# Side-chain choices in a minibinder against a Rufibacter immobilis TonB family protein

The target is a TonB family protein from Rufibacter immobilis, possibly a single domain of it: MYYKYTKVNNKTEGEAIGYYANGQVKRQETYKDGELVTGACFAEDGSSIKYFSHFTHPDFPGGTAILMKLVSSNFKLPAEAIQRGVSGVTVVGFNVTKNGDVEDIRFLKSVHPSLDTEALRVVNLLPKFTPATEEGNPIDFTYSLPIRVKLNKPSHQKPNHLDRTSFRR

The starting design is a 77-residue minibinder: MKKKKNKNVLKASIPDESSGIPMLFIYYDGDDEEYDEDKAFDLLVEALKKYSIEELLEIDDDKLDEIFEYVKEKLKQ

Structure prediction before any mutation:
């Protein structure tokens, strides 16, 4: 497919048109600020067919909400990261193959090694993904998972009837 | 069946419908408080949805603290 589009500020803007090899219109879309506004797909004879996105990201069985619940419920905050009061964004990158397998797990951004170790463990628990598609065909895709972390250091212990400045021995 | 409560940890996720890349949020408040995980998740998602993913990647710690304090107040009501 030959696909024409324009980007403004690194986002698709205006008309995007895809063509069959014979020059007939296959798809016609309009975008505003990177968001799809209208879309139409056509058969080679010019008849309308059900619209589908020219590209789909990898998807998790049961949807993104199930992925995030699986990740969050299995993620165990390391005591070292809590004690250091870590804050920032960890970004875990991995490849989702056209067969849906997770491969080549790596850190695109790291905040603390203990969080990296735990994130790696949790990503290795993930089942197969539904692969990304291009024009409906499975493709390899690099997936990333941002994890925004804000860990406040413990300010004092419980139960704490013991004052460190007046501790009685 | 009793719902599990996560001590001192508030978690949420925000899907990016345009890219399909989710973002996970993990907040530890420094105290041993118990929170209803499902209620906390829902309240956090509602509070965070008004921001774009780009904004959430760069959101400062003070603003996050404000959002999580609001959620903690709602969890105690």
């Amino acid at each position: 497919m030959y696909y024409k589009y324009t980007k403004v500020n690194n986002k698709t803007e205006g008309e995007a048109i895809g063509y069959y090899a014979n020059g007939q219109v296959k798809r016609q879309e309009t975008y505003k600020d990177g968001e799809l506004v209208t879309g139409a797909c056509f058969a080679e004879d010019g008849s309308s067919i059900k619209y589908f996105s020219h590209f789909t990201h990898p998807d998790f069985p049961g949807g993104t909400a199930i992925l995030m619940k699986l990740v969050s419920s299995n993620f165990k905050l390391p005591a070292e990261a809590i004690q250091r009061g870590v804050s920032g964004v960890t970004v875990v990158g991995f490849n989702v193959t056209k067969n849906g397998d997770v491969e080549d797990i790596r850190f695109l951004k790291s905040v603390h090694p203990s969080l990296d170790t735990e994130a790696l463990r949790v990503v290795n628990l993930l089942p197969k993904f539904t692969p990304a598609t291009e024009e409906g065909n499975p493709i390899d895709f690099t997936y990333s998972l941002p994890i925004r972390v804000k860990l406040n250091k413990p300010s004092h212990q419980k139960p704490n009837h013991l004052d460190r400045t007046s501790f009685r021995r | 069946m009793k719902k599990k409560k996560n001590k001192n940890v508030l978690k949420a996720s925000i899907p990016d419908e345009s890219s399909g890349i989710p973002m996970l949020f993990i907040y530890y408040d420094g105290d041993d408080e118990e929170y209803d995980e499902d209620k906390a998740f829902d309240l956090l998602v509602e509070a965070l949805k008004k921001y774009s993913i780009e904004e959430l990647l760069e959101i400062d710690d003070d603003k996050l603290d404000e959002i999580f304090e609001y959620v903690k107040e709602k969890l105690k009501q």

The site on the target combines a strand running from Phe141 to Leu151, a helix bearing Met68, Val71 and Ser72, and nearby Phe75 and Leu77. The binder's third strand pairs with the target strand, while its helices approach the target's Lys69, Arg148 and Lys150. All structures here are predictions, and effects on binding are computed from their interfaces, not measured.

## 1. Ile26 to Val and Leu57 to Phe

Replacing the binder's Ile26 with Val and Leu57 with Phe is predicted to be neutral. In the third strand, Val26 keeps the backbone pairing and the contacts with the target's Phe75 and Leu77, but touches Val149 instead of Ile147. In the second helix, Phe57 rests against the target's Pro146, as leucine does. Neither replacement is kept.

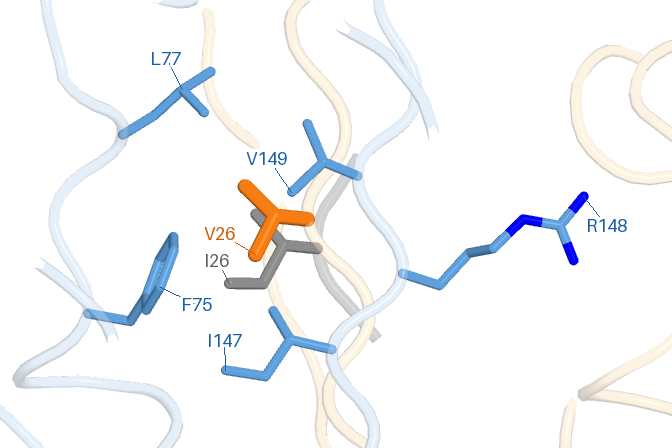
Ile26 to Val near the target's Phe75, Leu77 and Val149, with the old side chain gray, the new one orange and target residues blue. Throughout, dashed lines are the polar contacts of just the one model drawn; only those that persist from model to model count as bonds in the text.

## 2. Asp65 to Ala

With Asp65 changed to Ala in the binder's third helix, the candidate ranks worse. The aspartate forms a salt bridge with the target's Lys150, whereas alanine makes no lasting contact. Losing that charge pair is the likely cost.

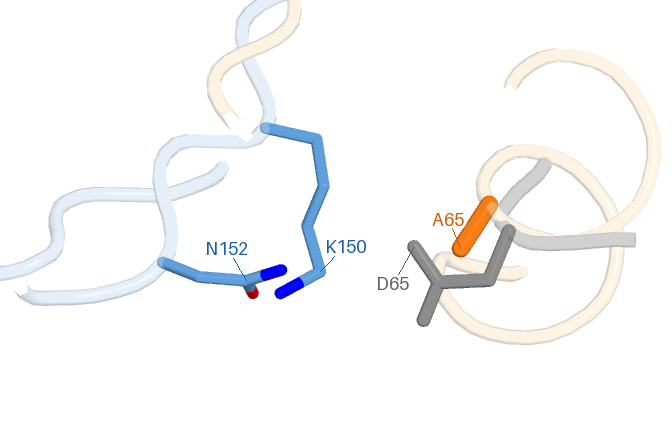
Asp65 to Ala, with the target's Lys150 and Asn152.

## 3. Glu54 to Asp

Changing Glu54 to Asp in the binder's second helix leaves the ranking about level. Neither residue engages the target steadily, and the negative charge is preserved. Glutamate stays.

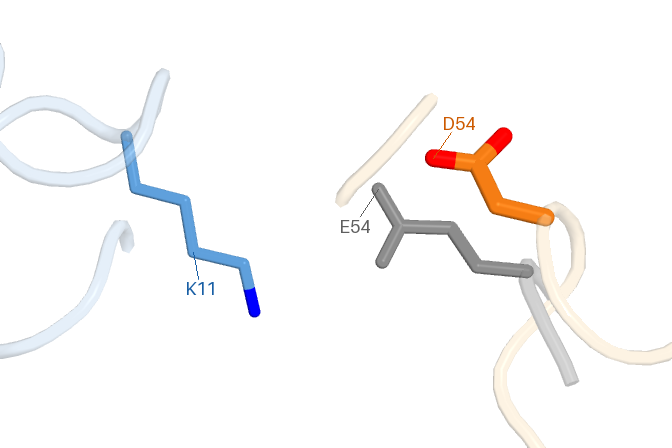
Glu54 to Asp, with the target's Lys11.

## 4. Asp60 to Met

Asp60 to Met, in the loop before the binder's third helix, is strongly disfavored by the calculation. The aspartate only grazes the target's Arg148, yet the methionine candidate cannot be placed reliably on the target. The contacts do not explain this. Aspartate often caps the start of a helix, so the damage may be internal to the binder.

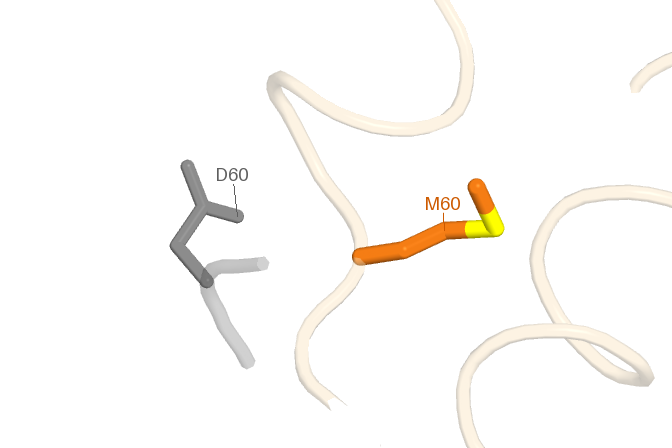
Asp60 to Met, with the variant laid onto the earlier design's pose.

## 5. Gly30 to Ile

Predicted binding is weaker when Gly30, just beyond the binder's third strand, becomes Ile. Glycine brushes the target from Asn152 to Ser155, and isoleucine brushes only Asn152. The binder's Tyr28 also loses a backbone hydrogen bond to that asparagine. A branched residue may restrict a loop that needs glycine's freedom.

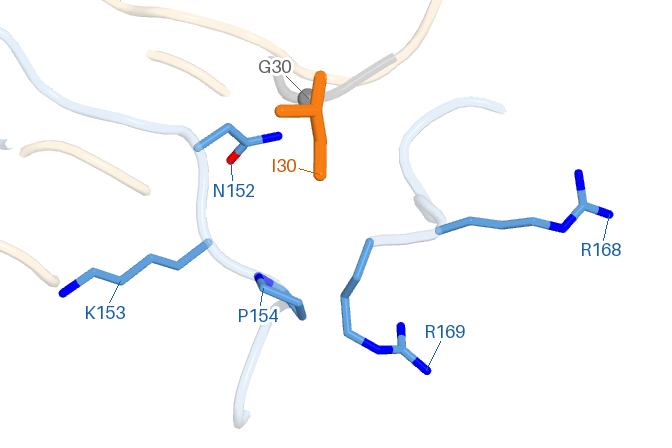
Gly30 to Ile, near the target's Asn152, Lys153 and Pro154.

## 6. Leu24 to Gln and Leu64 to Ile

The binder with Leu24 changed to Gln and Leu64 to Ile ranks worse. Leu24, in the third strand, lies against the target's Met68, Ser72 and Ile147. Glutamine keeps the strand pairing and Ile147 but trades the helix contacts for Val71. In the third helix, Ile64 keeps the target's Arg148 and adds Lys150. A polar amide in greasy surroundings is a plausible cause, though the two effects cannot be separated.

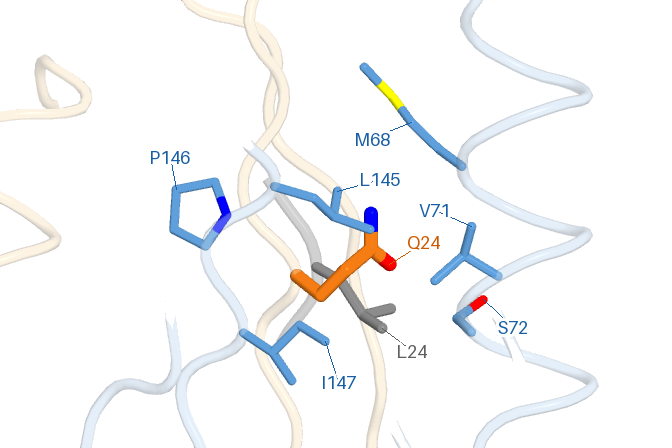
Leu24 to Gln, with the target's Met68, Val71, Ser72 and Ile147.

## 7. Tyr28 to Asn and Leu56 to Trp

Together, Tyr28 to Asn and Leu56 to Trp are predicted to be deleterious. In the binder's third strand, Tyr28 covers the target's Ile82, Leu151, Asn152 and Pro154. Asparagine keeps the strand pairing, but its packing shrinks to Leu151. In the second helix, Trp56 makes a backbone hydrogen bond to the target's Arg148, which leucine only skims. Lost aromatic coverage may outweigh that bond, but either replacement could be responsible.

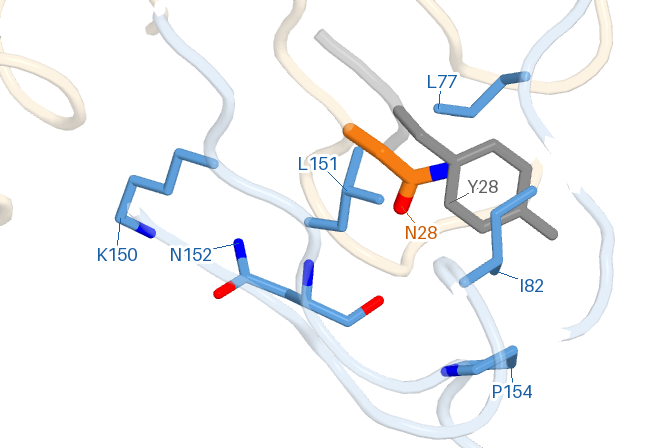
Tyr28 to Asn, with the target's Ile82, Leu151, Asn152 and Pro154.

## 8. Ile26 to Val

On its own, the binder's Ile26 to Val ranks better, and this candidate becomes the best design so far. Valine again touches the target's Phe75, Leu77 and Val149, and the backbones of the binder's Leu56 and Leu57 now hydrogen bond to the target's Arg148. The smaller side chain may let the binder settle more comfortably. By comparison, Phe57 seems to cancel this gain in the first candidate.

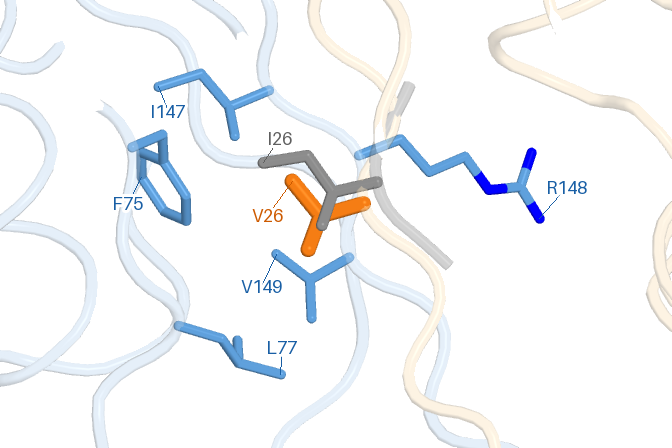
Ile26 to Val, with the target's Phe75, Leu77, Ile147 and Val149.

## 9. Met23 to Trp

Predicted binding is much weaker with Met23 changed to Trp in the binder's third strand. Methionine lies along the target's Pro146 and Arg148, while tryptophan keeps Pro146 and exchanges Arg148 for Val89. The rigid ring may be too bulky for a space that suits a flexible chain.

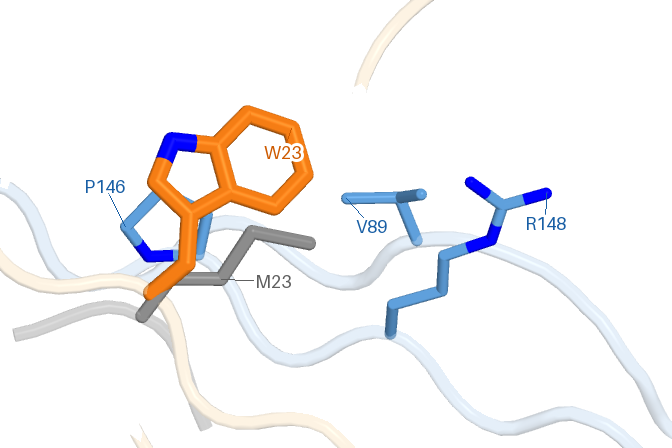
Met23 to Trp, with the target's Val89, Pro146 and Arg148.

## 10. Val9 to Phe

The calculation disfavors Val9 to Phe in the binder's second strand. In the best design so far, valine has no persistent target contact. Phenylalanine reaches the target's Leu77 and Ile82, but the binder's Pro22 loses the target's Met68. Added bulk here may disturb the fit elsewhere.

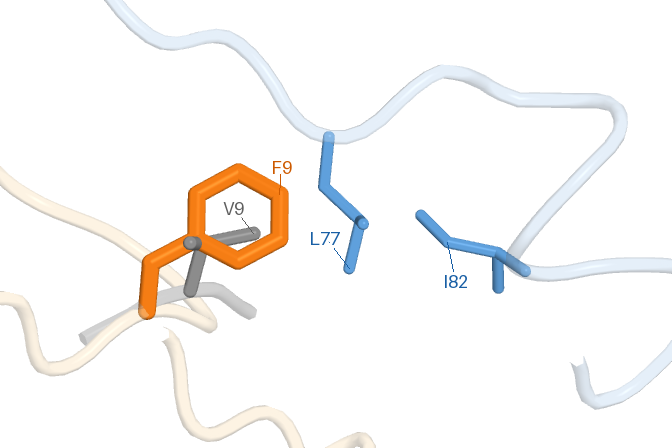
Val9 to Phe, with the target's Leu77 and Ile82.

## 11. Leu56 to Gln

Turning Leu56 into Gln in the binder's second helix ranks far worse. The backbone hydrogen bond to the target's Arg148 disappears and the binder shifts, losing contacts with the target's Met68 and Tyr143. Since glutamine has the same backbone, the effect is probably indirect: leucine may help hold this helix in place.

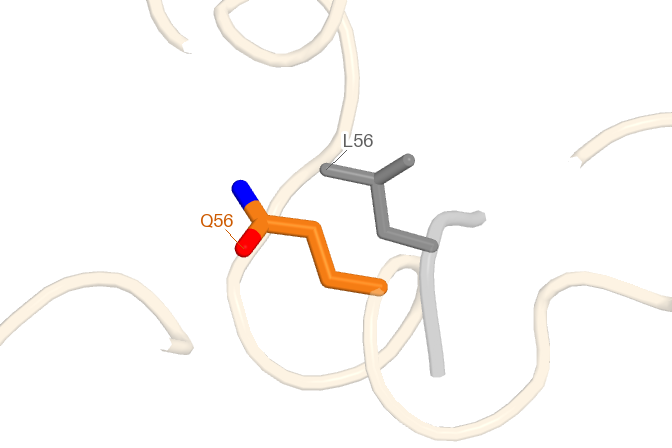
Leu56 to Gln, with no target residue close enough to draw.

## 12. Asp62 to Glu

Asp62 to Glu, in the binder's third helix, makes little difference to predicted binding. Both acids lack a stable partner on the target, so their length probably matters little. The replacement is dropped.

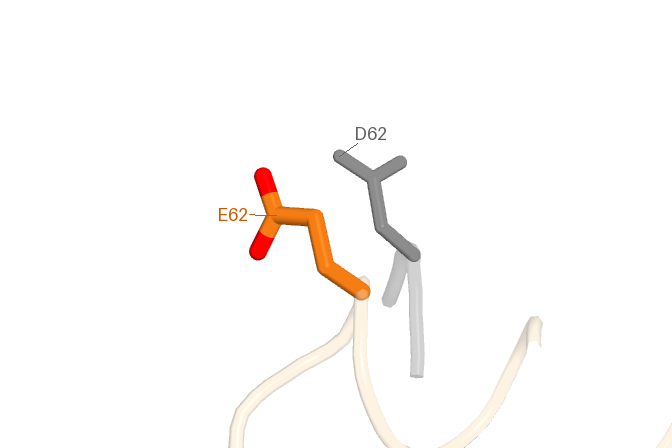
Asp62 to Glu, with no target residue close enough to draw.

## 13. Ser13 to Ala and Glu17 to Lys

The binder's Ser13 to Ala and Glu17 to Lys are jointly favored, and both enter the best design so far. In the second strand, Ala13 gives up serine's hydrogen bond to the backbone of the target's Met68 but stays against that residue. Loop position 17 has no steady contact before or after, while the binder's Pro15 regains the target's Thr64. Alanine may suit the nonpolar methionine, or the charge reversal may help, but neither is tested alone.

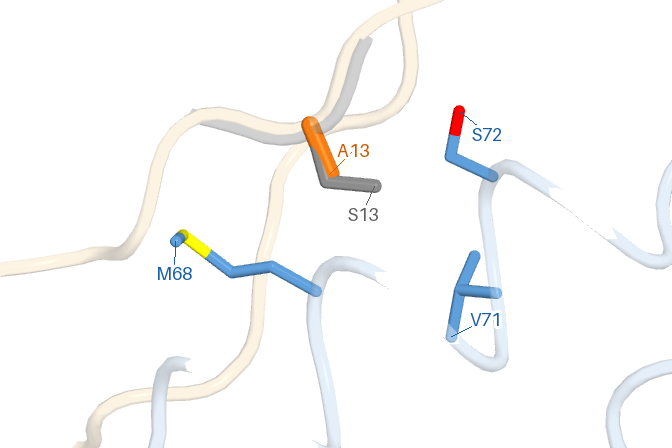
Ser13 to Ala, with the target's Met68, Val71 and Ser72.

## 14. Leu56 to Asn

The binder's Leu56 to Asn is predicted to be strongly deleterious. Positions 56 and 57 both lose their backbone hydrogen bonds to the target's Arg148. As with glutamine, a polar amide seems unable to supply leucine's hydrophobic support for the second helix.

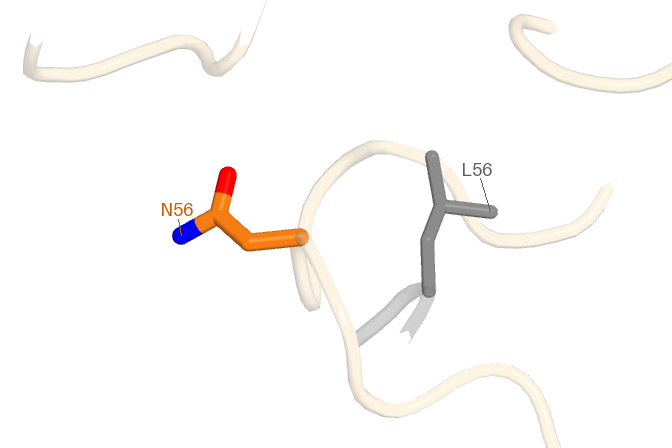
Leu56 to Asn, with the old binder laid onto the new pose.

## 15. Pro22 to Leu

Predicted binding is stronger with Pro22 changed to Leu in the binder's third strand, and the replacement is carried forward. Proline touches the target's Leu67 and Met68 but has no backbone NH to donate. Leucine nestles among the target's Leu67, Val71 and Leu145, and both it and the binder's Gly20 pair with the backbone of the target's Ser144. The binder's Lys17 also forms a salt bridge with the target's Asp59. Longer strand pairing and better packing apparently outweigh the lost bonds from the binder's Leu56 and Leu57 to the target's Arg148.

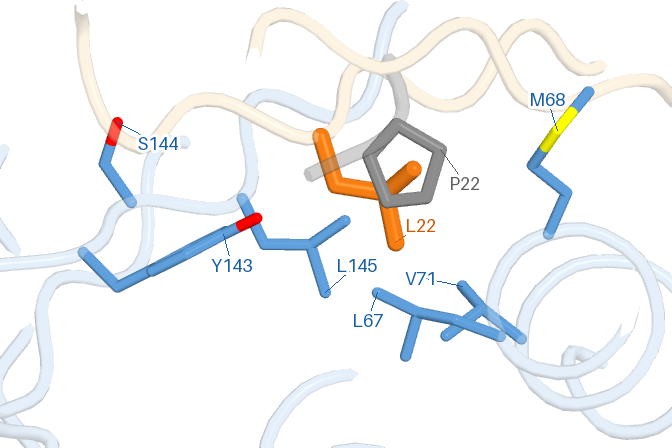
Pro22 to Leu, with the target's Leu67, Val71, Ser144 and Leu145.

## 16. Leu24 to Ile

Swapping the binder's Leu24 for Ile ranks far worse. Leucine now sits against the target's Ser72, Phe75 and Ile147 and pairs with the backbone of Pro146 and Arg148. Isoleucine retains only a glancing contact with Arg148, and the binder moves, breaking the bonds to the target's Ser144 and Asp59. Taken with the glutamine candidate, this suggests the position needs leucine's shape, and hydrophobicity alone is insufficient.

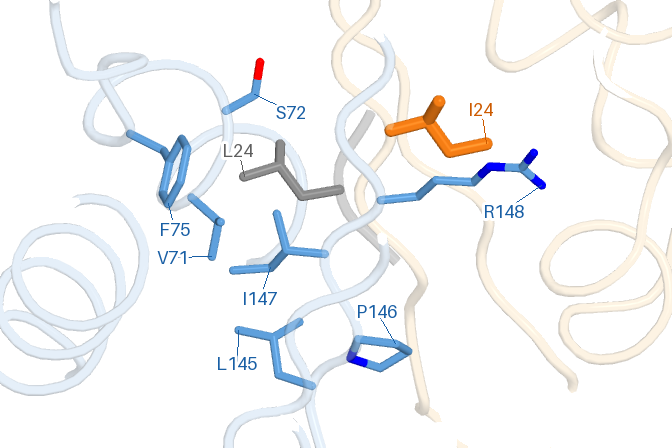
Leu24 to Ile, with the target's Ser72, Phe75, Ile147 and Arg148.

## What the predictions favor

The best design overall is candidate 15, which carries Ala13, Lys17, Leu22 and Val26 and ranks far better than the start: MKKKKNKNVLKAAIPDKSSGILMLFVYYDGDDEEYDEDKAFDLLVEALKKYSIEELLEIDDDKLDEIFEYVKEKLKQ

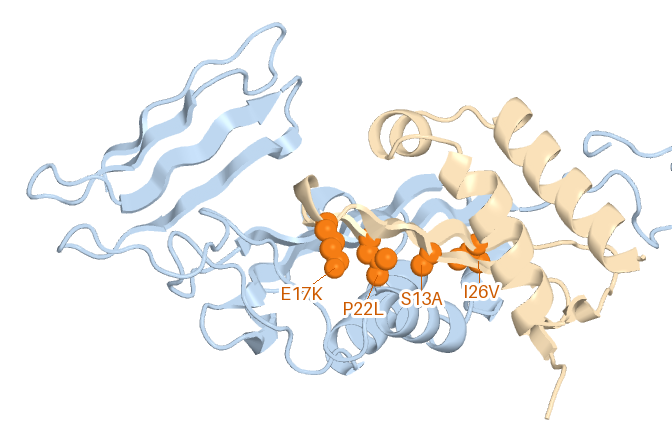
The final complex, with the target pale blue, the binder pale orange and the changed side chains as orange spheres.

The predictions favor a binder strand paired with the target from Ser144 to Asn152 and carrying well-fitted hydrophobic side chains: leucine at 22 and 24, flexible methionine at 23, compact valine at 26 and probably an aromatic at 28. Around that strand, the binder's Asp38, Asp61 and Asp65 meet the target's Lys69, Arg148 and Lys150, respectively, and its Lys17 meets the target's Asp59, though only the pair involving Asp65 is tested alone.

The calculation argues against proline at binder position 22, bulky rings at 9 and 23, isoleucine at 24 and polar amides at 56. It also favors keeping the binder's Gly30 and Asp60, which seem to matter despite making little direct contact with the target.